# A two-helix minibinder for N-methylhydantoinase A/acetone carboxylase

We start with a 66-residue minibinder whose two helices lie against several strands and neighboring loops of our target, the beta subunit of N-methylhydantoinase A/acetone carboxylase.

The target sequence, possibly a single domain: MNNFTFGNTDFQYYETICGGSGAGSGFSGTDAVHTHMTNSRITDPEILETRFPVLLEEFSTREGSGGDGKFRGGNGVVRKLRFLKDMNAAILSSHRKFPPFGLKGGMPARCGRNAIVRRDGNVLEIGGQAEVELKAGELFVIETPGGGGYGKKEKLEG

The starting binder: QHFSKYEKEFLEFIAEKIMKILTKIFQYFSKKFKKEGDEKGRKKLFKIFRKLRRPIMKFMKFIENQ

Folding the sequences together gives this model.
């Protein structure tokens, strides 16, 4: 679960950002980028940037975030939003502390991560549930968790 | 841990839905106050919105620690 809101006295914006889905018996997990293309659409970057004082600087697959296994879990995403005006933001997210577990011997996925890049370039790591004030020019970084793997990974031919 | 994986997922889904509803209510009244030129009302509304969001964040943290 990755819920991101931002706004001020004039507006509020809300989005849900997918993580990678877990693998199961006979199937691999789905990458969050693919889920957003098919099932959980997110506001088009052009529309987002037209309606709100933000730039979408990155929305990409978080490579290696899915858990290994006989069937691999899906990868999360990297989403970076730069604010063009001072902004109040809140992140409500899970799996920043505890990784999504694997099933039937599958490996856990990587935890999500939330961070702010301040004007001076300092990176502030923030928790899964936080309200923050951002100044114009600052970047909010959201890395969603991958999905857990399923099944014990078969040994390579040796 | 007191909650199953499915119970945690359900409770997180509920928290997300409450947050979405709260945001939609804010958007509705913010537009109304803006149309009326009520700057003071919009500032008050924004403070109330943040106060109402805080328990939702605390609930999410509680679920995480179960």
């Amino acid at each position: 679960m990755n819920n991101f809101t931002f706004g001020n006295t004039d507006f509020q914006y809300y989005e849900t950002i997918c993580g990678g889905s877990g693998a199961g018996s006979g199937f691999s997990g789905t990458d969050a980028v693919h889920t957003h293309m098919t099932n959980s659409r997110i506001t088009d970057p052009e529309i987002l940037e037209t309606r709100f004082p933000v730039l979408l600087e990155e929305f990409s697959t978080r490579e290696g975030s899915g858990g290994d296994g006989k069937f691999r879990g899906g990868n999360g995403v990297v989403r970076k939003l730069r604010f063009l005006k001072d902004m109040n933001a809140a992140i409500l997210s899970s799996h920043r502390k505890f990784p999504p577990f694997g099933l039937k011997g599958g490996m856990p996925a990587r935890c999500g991560r939330n961070a702010i890049v301040r004007r001076d370039g300092n990176v502030l790591e923030i928790g899964g549930q936080a309200e923050v004030e951002l100044k114009a020019g600052e970047l909010f970084v959201i890395e969603t968790p991958g999905g857990g793997g399923y099944g014990k990974k078969e040994k390579l031919e040796g | 841990q007191h909650f199953s994986k499915y119970e945690k997922e359900f409770l997180e889904f509920i928290a997300e839905k409450i947050m979405k509803i709260l945001t939609k209510i804010f958007q509705y009244f913010s537009k109304k106050f803006k149309k009326e030129g009520d700057e003071k009302g919009r500032k008050k509304l924004f403070k109330i919105f943040r106060k109402l969001r805080r328990p939702i964040m605390k609930f999410m943290k509680f679920i995480e620690n179960q």

Helix 1 runs past target Q12 and Y14, while helix 2 stretches from target D10, past E131 and L92, to F98. Every structure and binding effect here is computed, and none is measured. Each candidate carries substitutions in the binder and is compared with the parent sequence, the best design so far.

## T to I at position 23, Q to Y at 27, K to N at 61

Binder T23 rests against target Q12 and Y14, Q27 hydrogen-bonds to the Q12 backbone, and K61 grazes Q129. This candidate is expected to be a weaker binder. I23 trades target Q12 for T5, N61 stays peripheral, and Y27 finds no stable partner. The lost backbone bond may contribute.

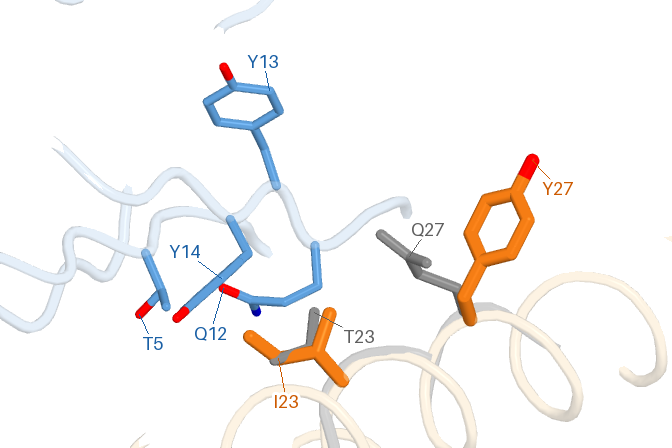
Substitutions at 23 and 27 near target T5, Q12 and Y14, with old side chains gray, new ones orange and target residues blue. In every panel, a dashed line is a polar contact in that particular model; the text goes by what most predictions agree on, which may be fewer bonds.

## S to H at position 30, R to V at 53

Binder S30 bonds to the target's T9 backbone, while R53 hydrogen-bonds to T5 and N88 and forms a salt bridge with E131. The pair scores below the parent sequence. Both replacements only brush the target, probably because histidine fits serine's niche poorly and valine is short and nonpolar.

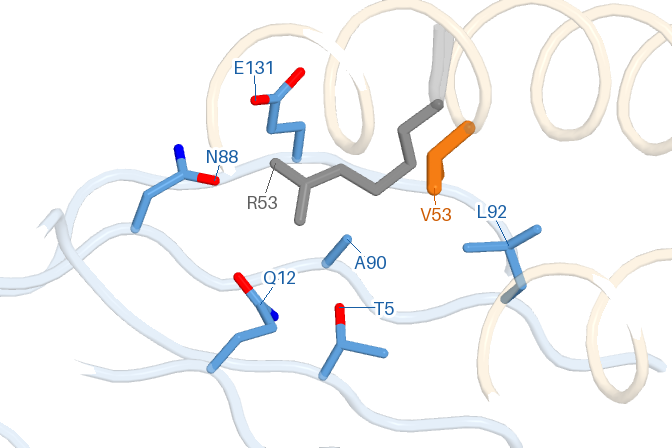
R to V at position 53, near target T5, N88 and E131.

## R to K at position 42, K to R at 61

Binder R42 makes a salt bridge with target D10, and K61 hardly reaches Q129. We get a candidate expected to be a stronger binder, and it becomes the parent sequence. K42 keeps the bridge and nestles against D10, while R61 bonds to the target's Q129 backbone. Either could account for the gain.

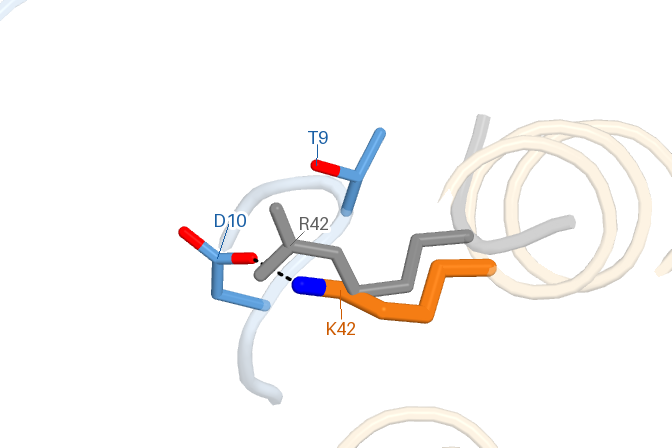
R to K at position 42, beside target T9 and D10.

## M to F at position 60, R to Y at 61

Binder M60 lies against target M1, L92 and Q129, next to R61's backbone bond. The result scores below its parent. F60 adds target S93 and S94, but Y61 loses the bond and binder E64 leaves target F98. Perhaps two rigid rings fit here less easily than flexible chains.

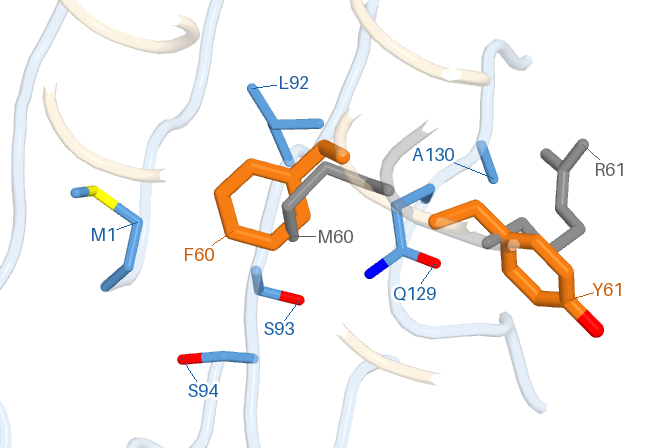
Substitutions at 60 and 61, near target M1, L92 and Q129.

## K to R at position 20, R to M at 50, R to A at 61

Binder K20 leans on target Y14, R50 pairs with E131 and E133, and R61 bonds to Q129. A weaker binder is expected. R20 still meets Y14, but M50 and A61 make only glancing contact. Removing two positive charges near the target's glutamates may be the cost.

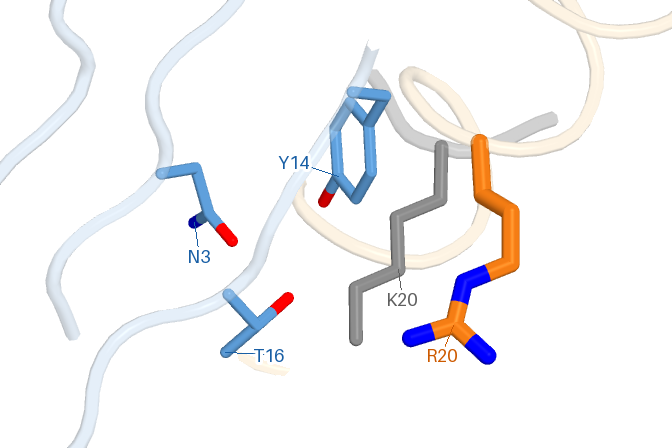
K to R at position 20, near target Y14.

## F to I at position 46, M to L at 60, E to L at 64

Binder F46 covers target N8, T9 and N88, M60 meets M1, L92 and Q129, and E64 rests on F98. This candidate scores far below the parent sequence. The binder shifts, I46 and L64 hardly engage, and L60 retains only target L92. Loosening both ends of helix 2 probably unsettles it.

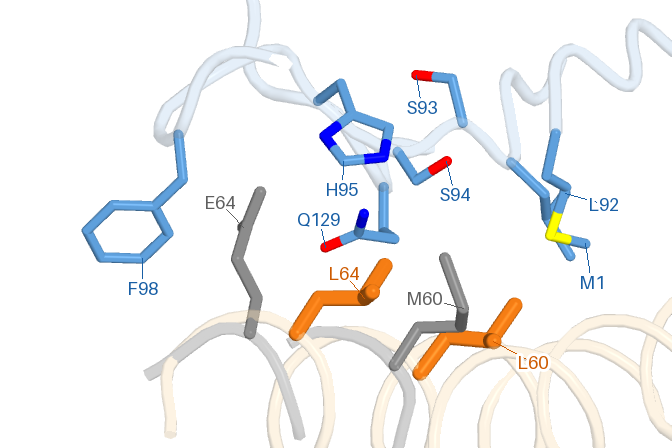
Substitutions at 60 and 64, near target M1, L92 and F98.

## K to L at position 20, F to Y at 26, E to K at 64

Binder K20 touches target Y14, F26 touches F11 and Q12, and E64 touches F98. Here we expect a much weaker binder. In a shifted pose, L20 keeps Y14, Y26 bonds to the target's N8 and T9 backbone, and K64 moves to L92. Reversing the charge near target K97 may outweigh the new bonds.

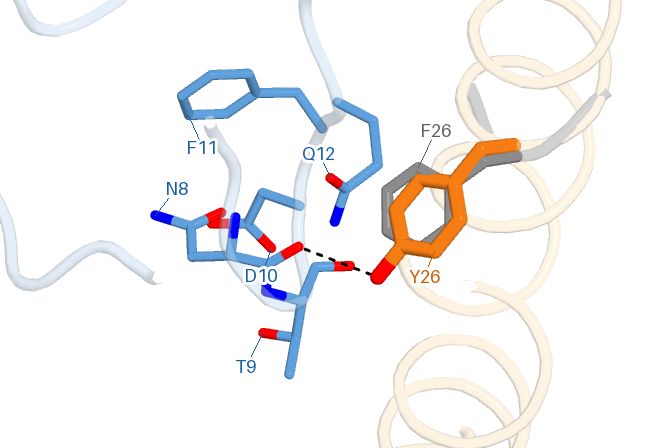
F to Y at position 26, near target N8, T9 and Q12, with the old binder overlaid on the new pose.

## Q to N at position 27

Binder Q27 hydrogen-bonds to the backbone of target Q12. The candidate scores above its parent and takes its place. N27 keeps the bond and also fits against Q12, as binder T23 now does. An amide one carbon shorter seems to let helix 1 sit more snugly along this strand.

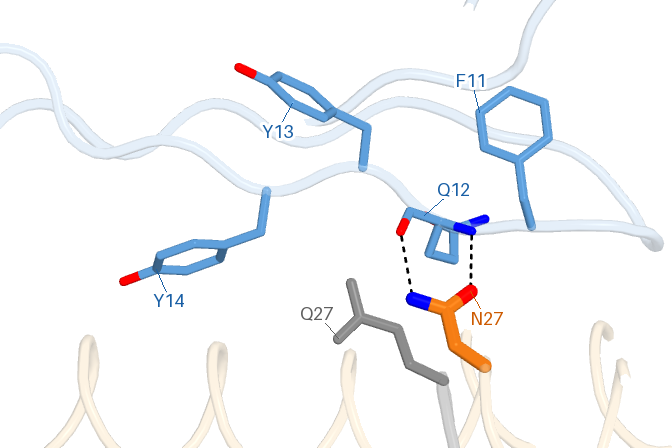
Q to N at position 27, beside target Q12 and Y14.

## I to Y at position 56

Binder I56 just skims target L92. With tyrosine, the candidate is expected to be a weaker binder. The ring adds no real contact, and binder E64 swaps target F98 for the H95 backbone. The local contacts leave the decline unexplained.

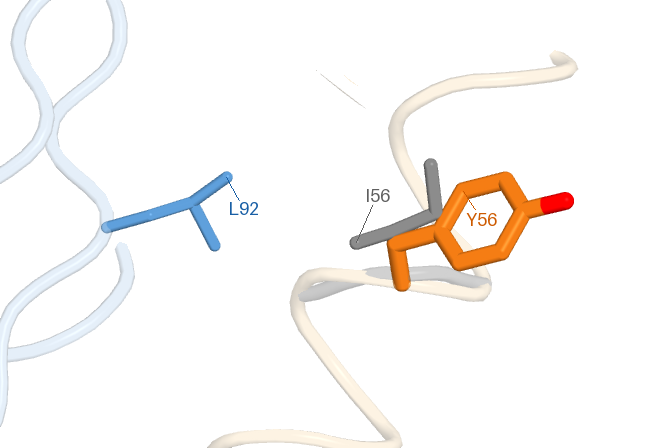
I to Y at position 56, beside target L92.

## K to V at position 5, E to W at 64

Binder K5 and E64 rest on target F101 and F98, respectively. Together, the substitutions score far below the parent sequence. V5 loses contact, and W64 settles among target M1, L92, S93 and S94. Releasing both aromatic contacts may cost more than tryptophan's bulk recovers.

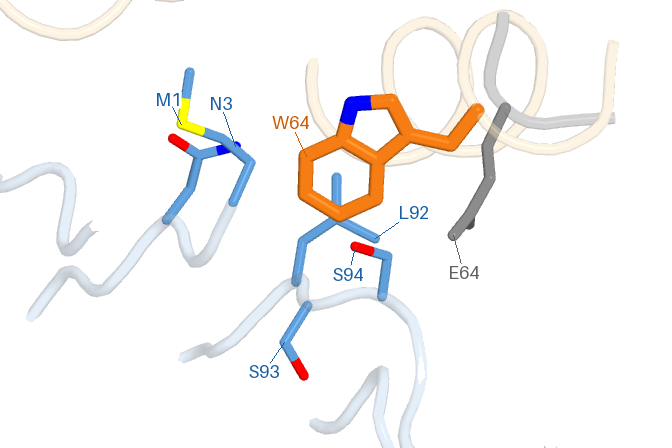
E to W at position 64, near target M1, L92 and S94, with the old binder overlaid on the new pose.

## R to K at position 50, R to K at 61

Binder R50 bridges target E131 and E133, and R61 bonds to the Q129 backbone. The candidate scores about level with the parent sequence, which we keep. Both lysines lose those interactions, suggesting that neither is essential. General positive charge may be enough near the glutamates.

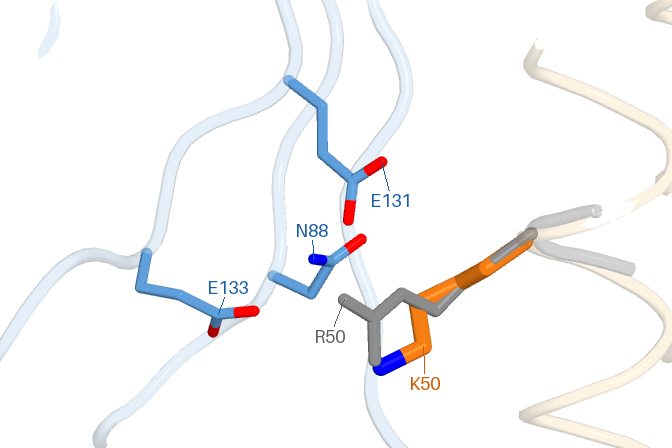
R to K at position 50, near target E131 and E133.

## K to Y at position 5, M to N at 60, E to Y at 64

Binder K5 meets target F101, M60 meets M1 and Q129, and E64 meets F98. This combination is expected to be a far weaker binder. Y5 holds on to F101, but N60 loses M1 and Y64 turns to S94. The trouble probably lies at the end of helix 2.

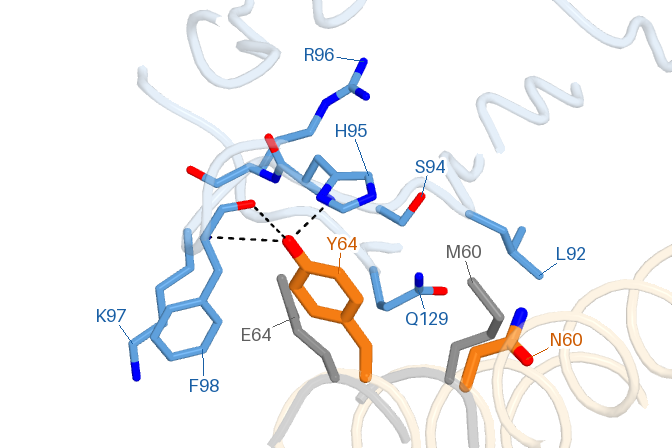
Substitutions at 60 and 64, near target S94, F98 and Q129.

## K to R at position 20, F to V at 49

Binder K20 lies on target Y14, and F49 on Q12. The candidate falls short, scoring below its parent. R20 preserves its contact, whereas V49 appears too short to reach the target. Binder R53 also loses its bond to target T5, so the effect may spread to neighbors.

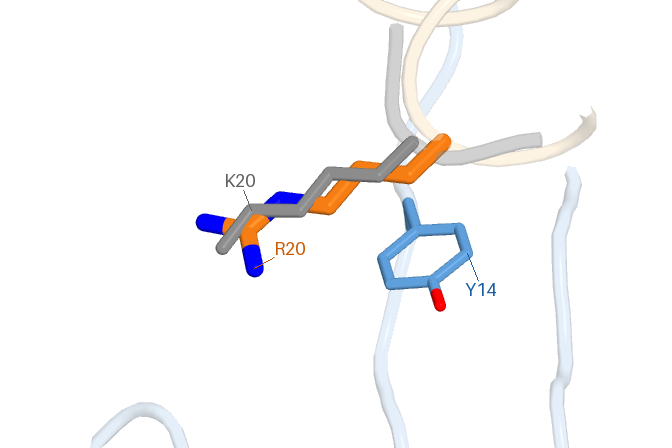
K to R at position 20, beside target Y14.

## R to K at position 53, E to Y at 64

Binder R53 links target T5, N88 and E131, while E64 sits against F98. A much weaker binder is expected. The pose shifts, K53 keeps only T5, and Y64 moves to M1 and S93. Lysine probably cannot reproduce arginine's branching bonds, though the change at 64 could also explain the drop.

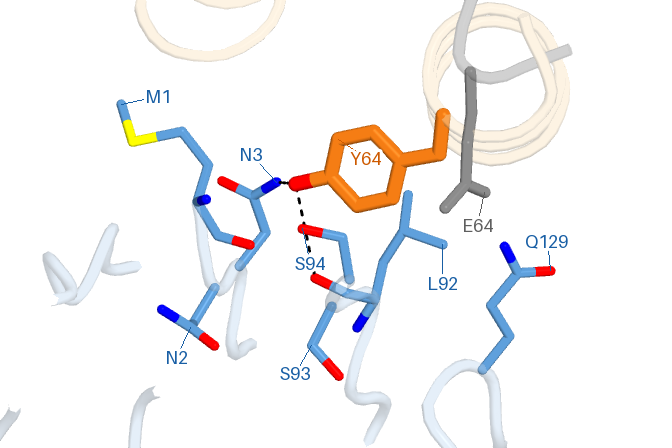
E to Y at position 64, near target M1 and S93, with the old binder overlaid on the new pose.

## K to S at position 20, N to Q at 27, I to Q at 56

Binder K20 contacts target Y14, N27 bonds to and rests against Q12, and I56 grazes L92. These score below the parent sequence. S20 scarcely reaches Y14, Q27 keeps only the backbone bond, and Q56 stays marginal. That fits the earlier preference for asparagine, although the other substitutions may contribute.

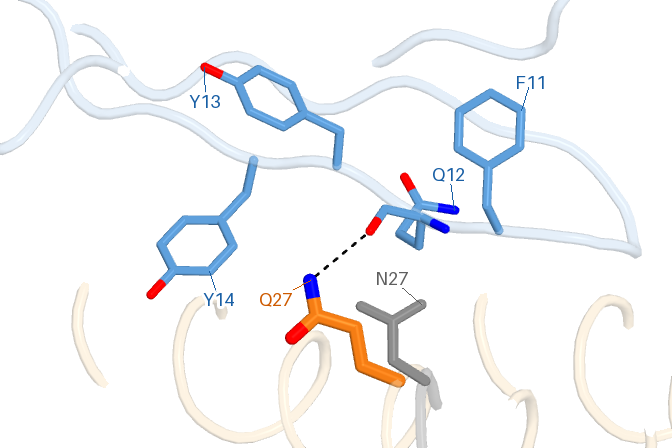
N to Q at position 27, beside target Q12.

## R to N at position 61

Binder R61 donates a hydrogen bond to the backbone of target Q129. The candidate scores roughly the same, and the parent sequence stays. N61 loses the bond and makes little contact, so this interaction appears dispensable.

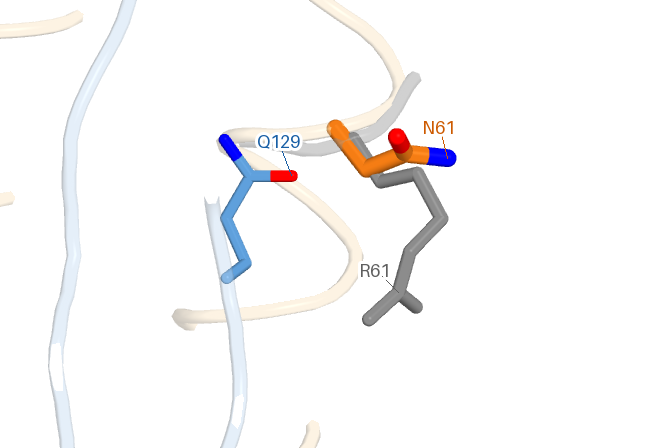
R to N at position 61, beside target Q129.

## K to L at position 42, E to Q at 64

Binder K42 touches target T9 and pairs with D10, while E64 lies against F98. This candidate scores far below its parent. L42 cannot form the salt bridge, and Q64 moves to target S94. Since glutamine nearly matches glutamate in shape, charge may matter at 64, but we cannot separate the two losses.

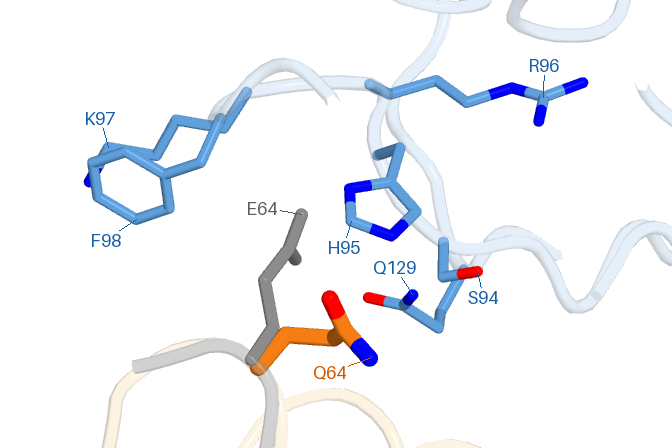
E to Q at position 64, near target S94, K97 and F98.

## K to Y at position 5, F to Y at 46, P to L at 55

Binder K5 touches target F101, F46 covers N8, T9 and N88, and P55 has no lasting target contact. We expect a stronger binder, and it becomes the parent sequence. Y5 keeps F101, Y46 keeps N8 and T9, and L55 stays off the interface. Binder E12 gains a bond to target S94. Pairing aromatic rings at 5 or removing a helix-disrupting proline could help, but no substitution is tested alone.

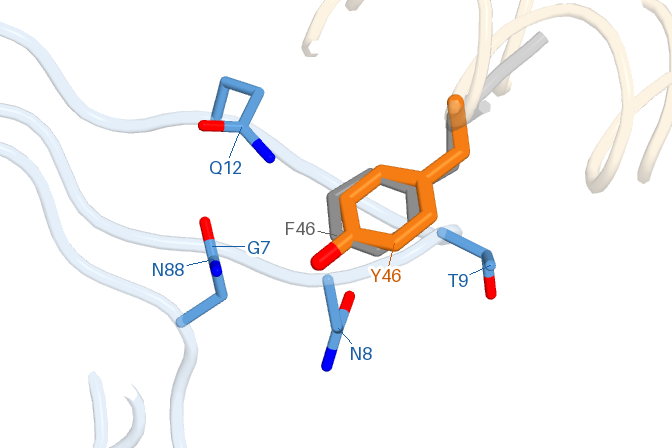
F to Y at position 46, near target N8, T9 and N88.

## The design and its interface

That candidate is the best overall, scoring far above the start with a confidently predicted interface. It carries Y5, N27, K42, Y46, L55 and R61.

Its sequence: QHFSYYEKEFLEFIAEKIMKILTKIFNYFSKKFKKEGDEKGKKKLYKIFRKLRRLIMKFMRFIENQ

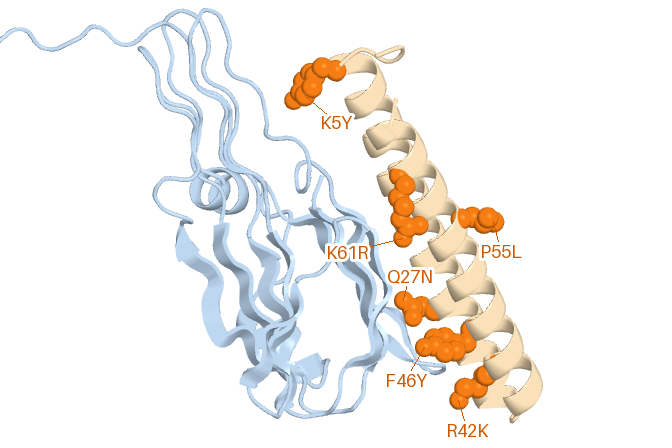
The final complex, with the target pale blue, the binder pale orange and side chains that differ from the start as orange spheres.

So what does this target want? On helix 1, the predictions favor a short amide at 27 against target Q12, the clearest gain from a single substitution. They also favor keeping small, polar S30 by the target's T9 backbone and K20 over Y14, and accept tyrosine at 5 against F101.

On helix 2, they favor a positive charge at 42 for target D10, aromatic rings at 46 and 49 over N8, T9 and Q12, and arginine at 53 for T5, N88 and E131. Flexible methionine at 60 suits the patch around target L92. Position 50 tolerates lysine, and 61 tolerates lysine or asparagine.

Above all, they favor keeping glutamate at 64 beside target K97 and F98. Every candidate replacing it is predicted to bind much more weakly, although each carries other substitutions too. They also argue against tyrosine at 56, and against trading established polar interactions for bulk, since a side chain that touches more of the target need not make a better design.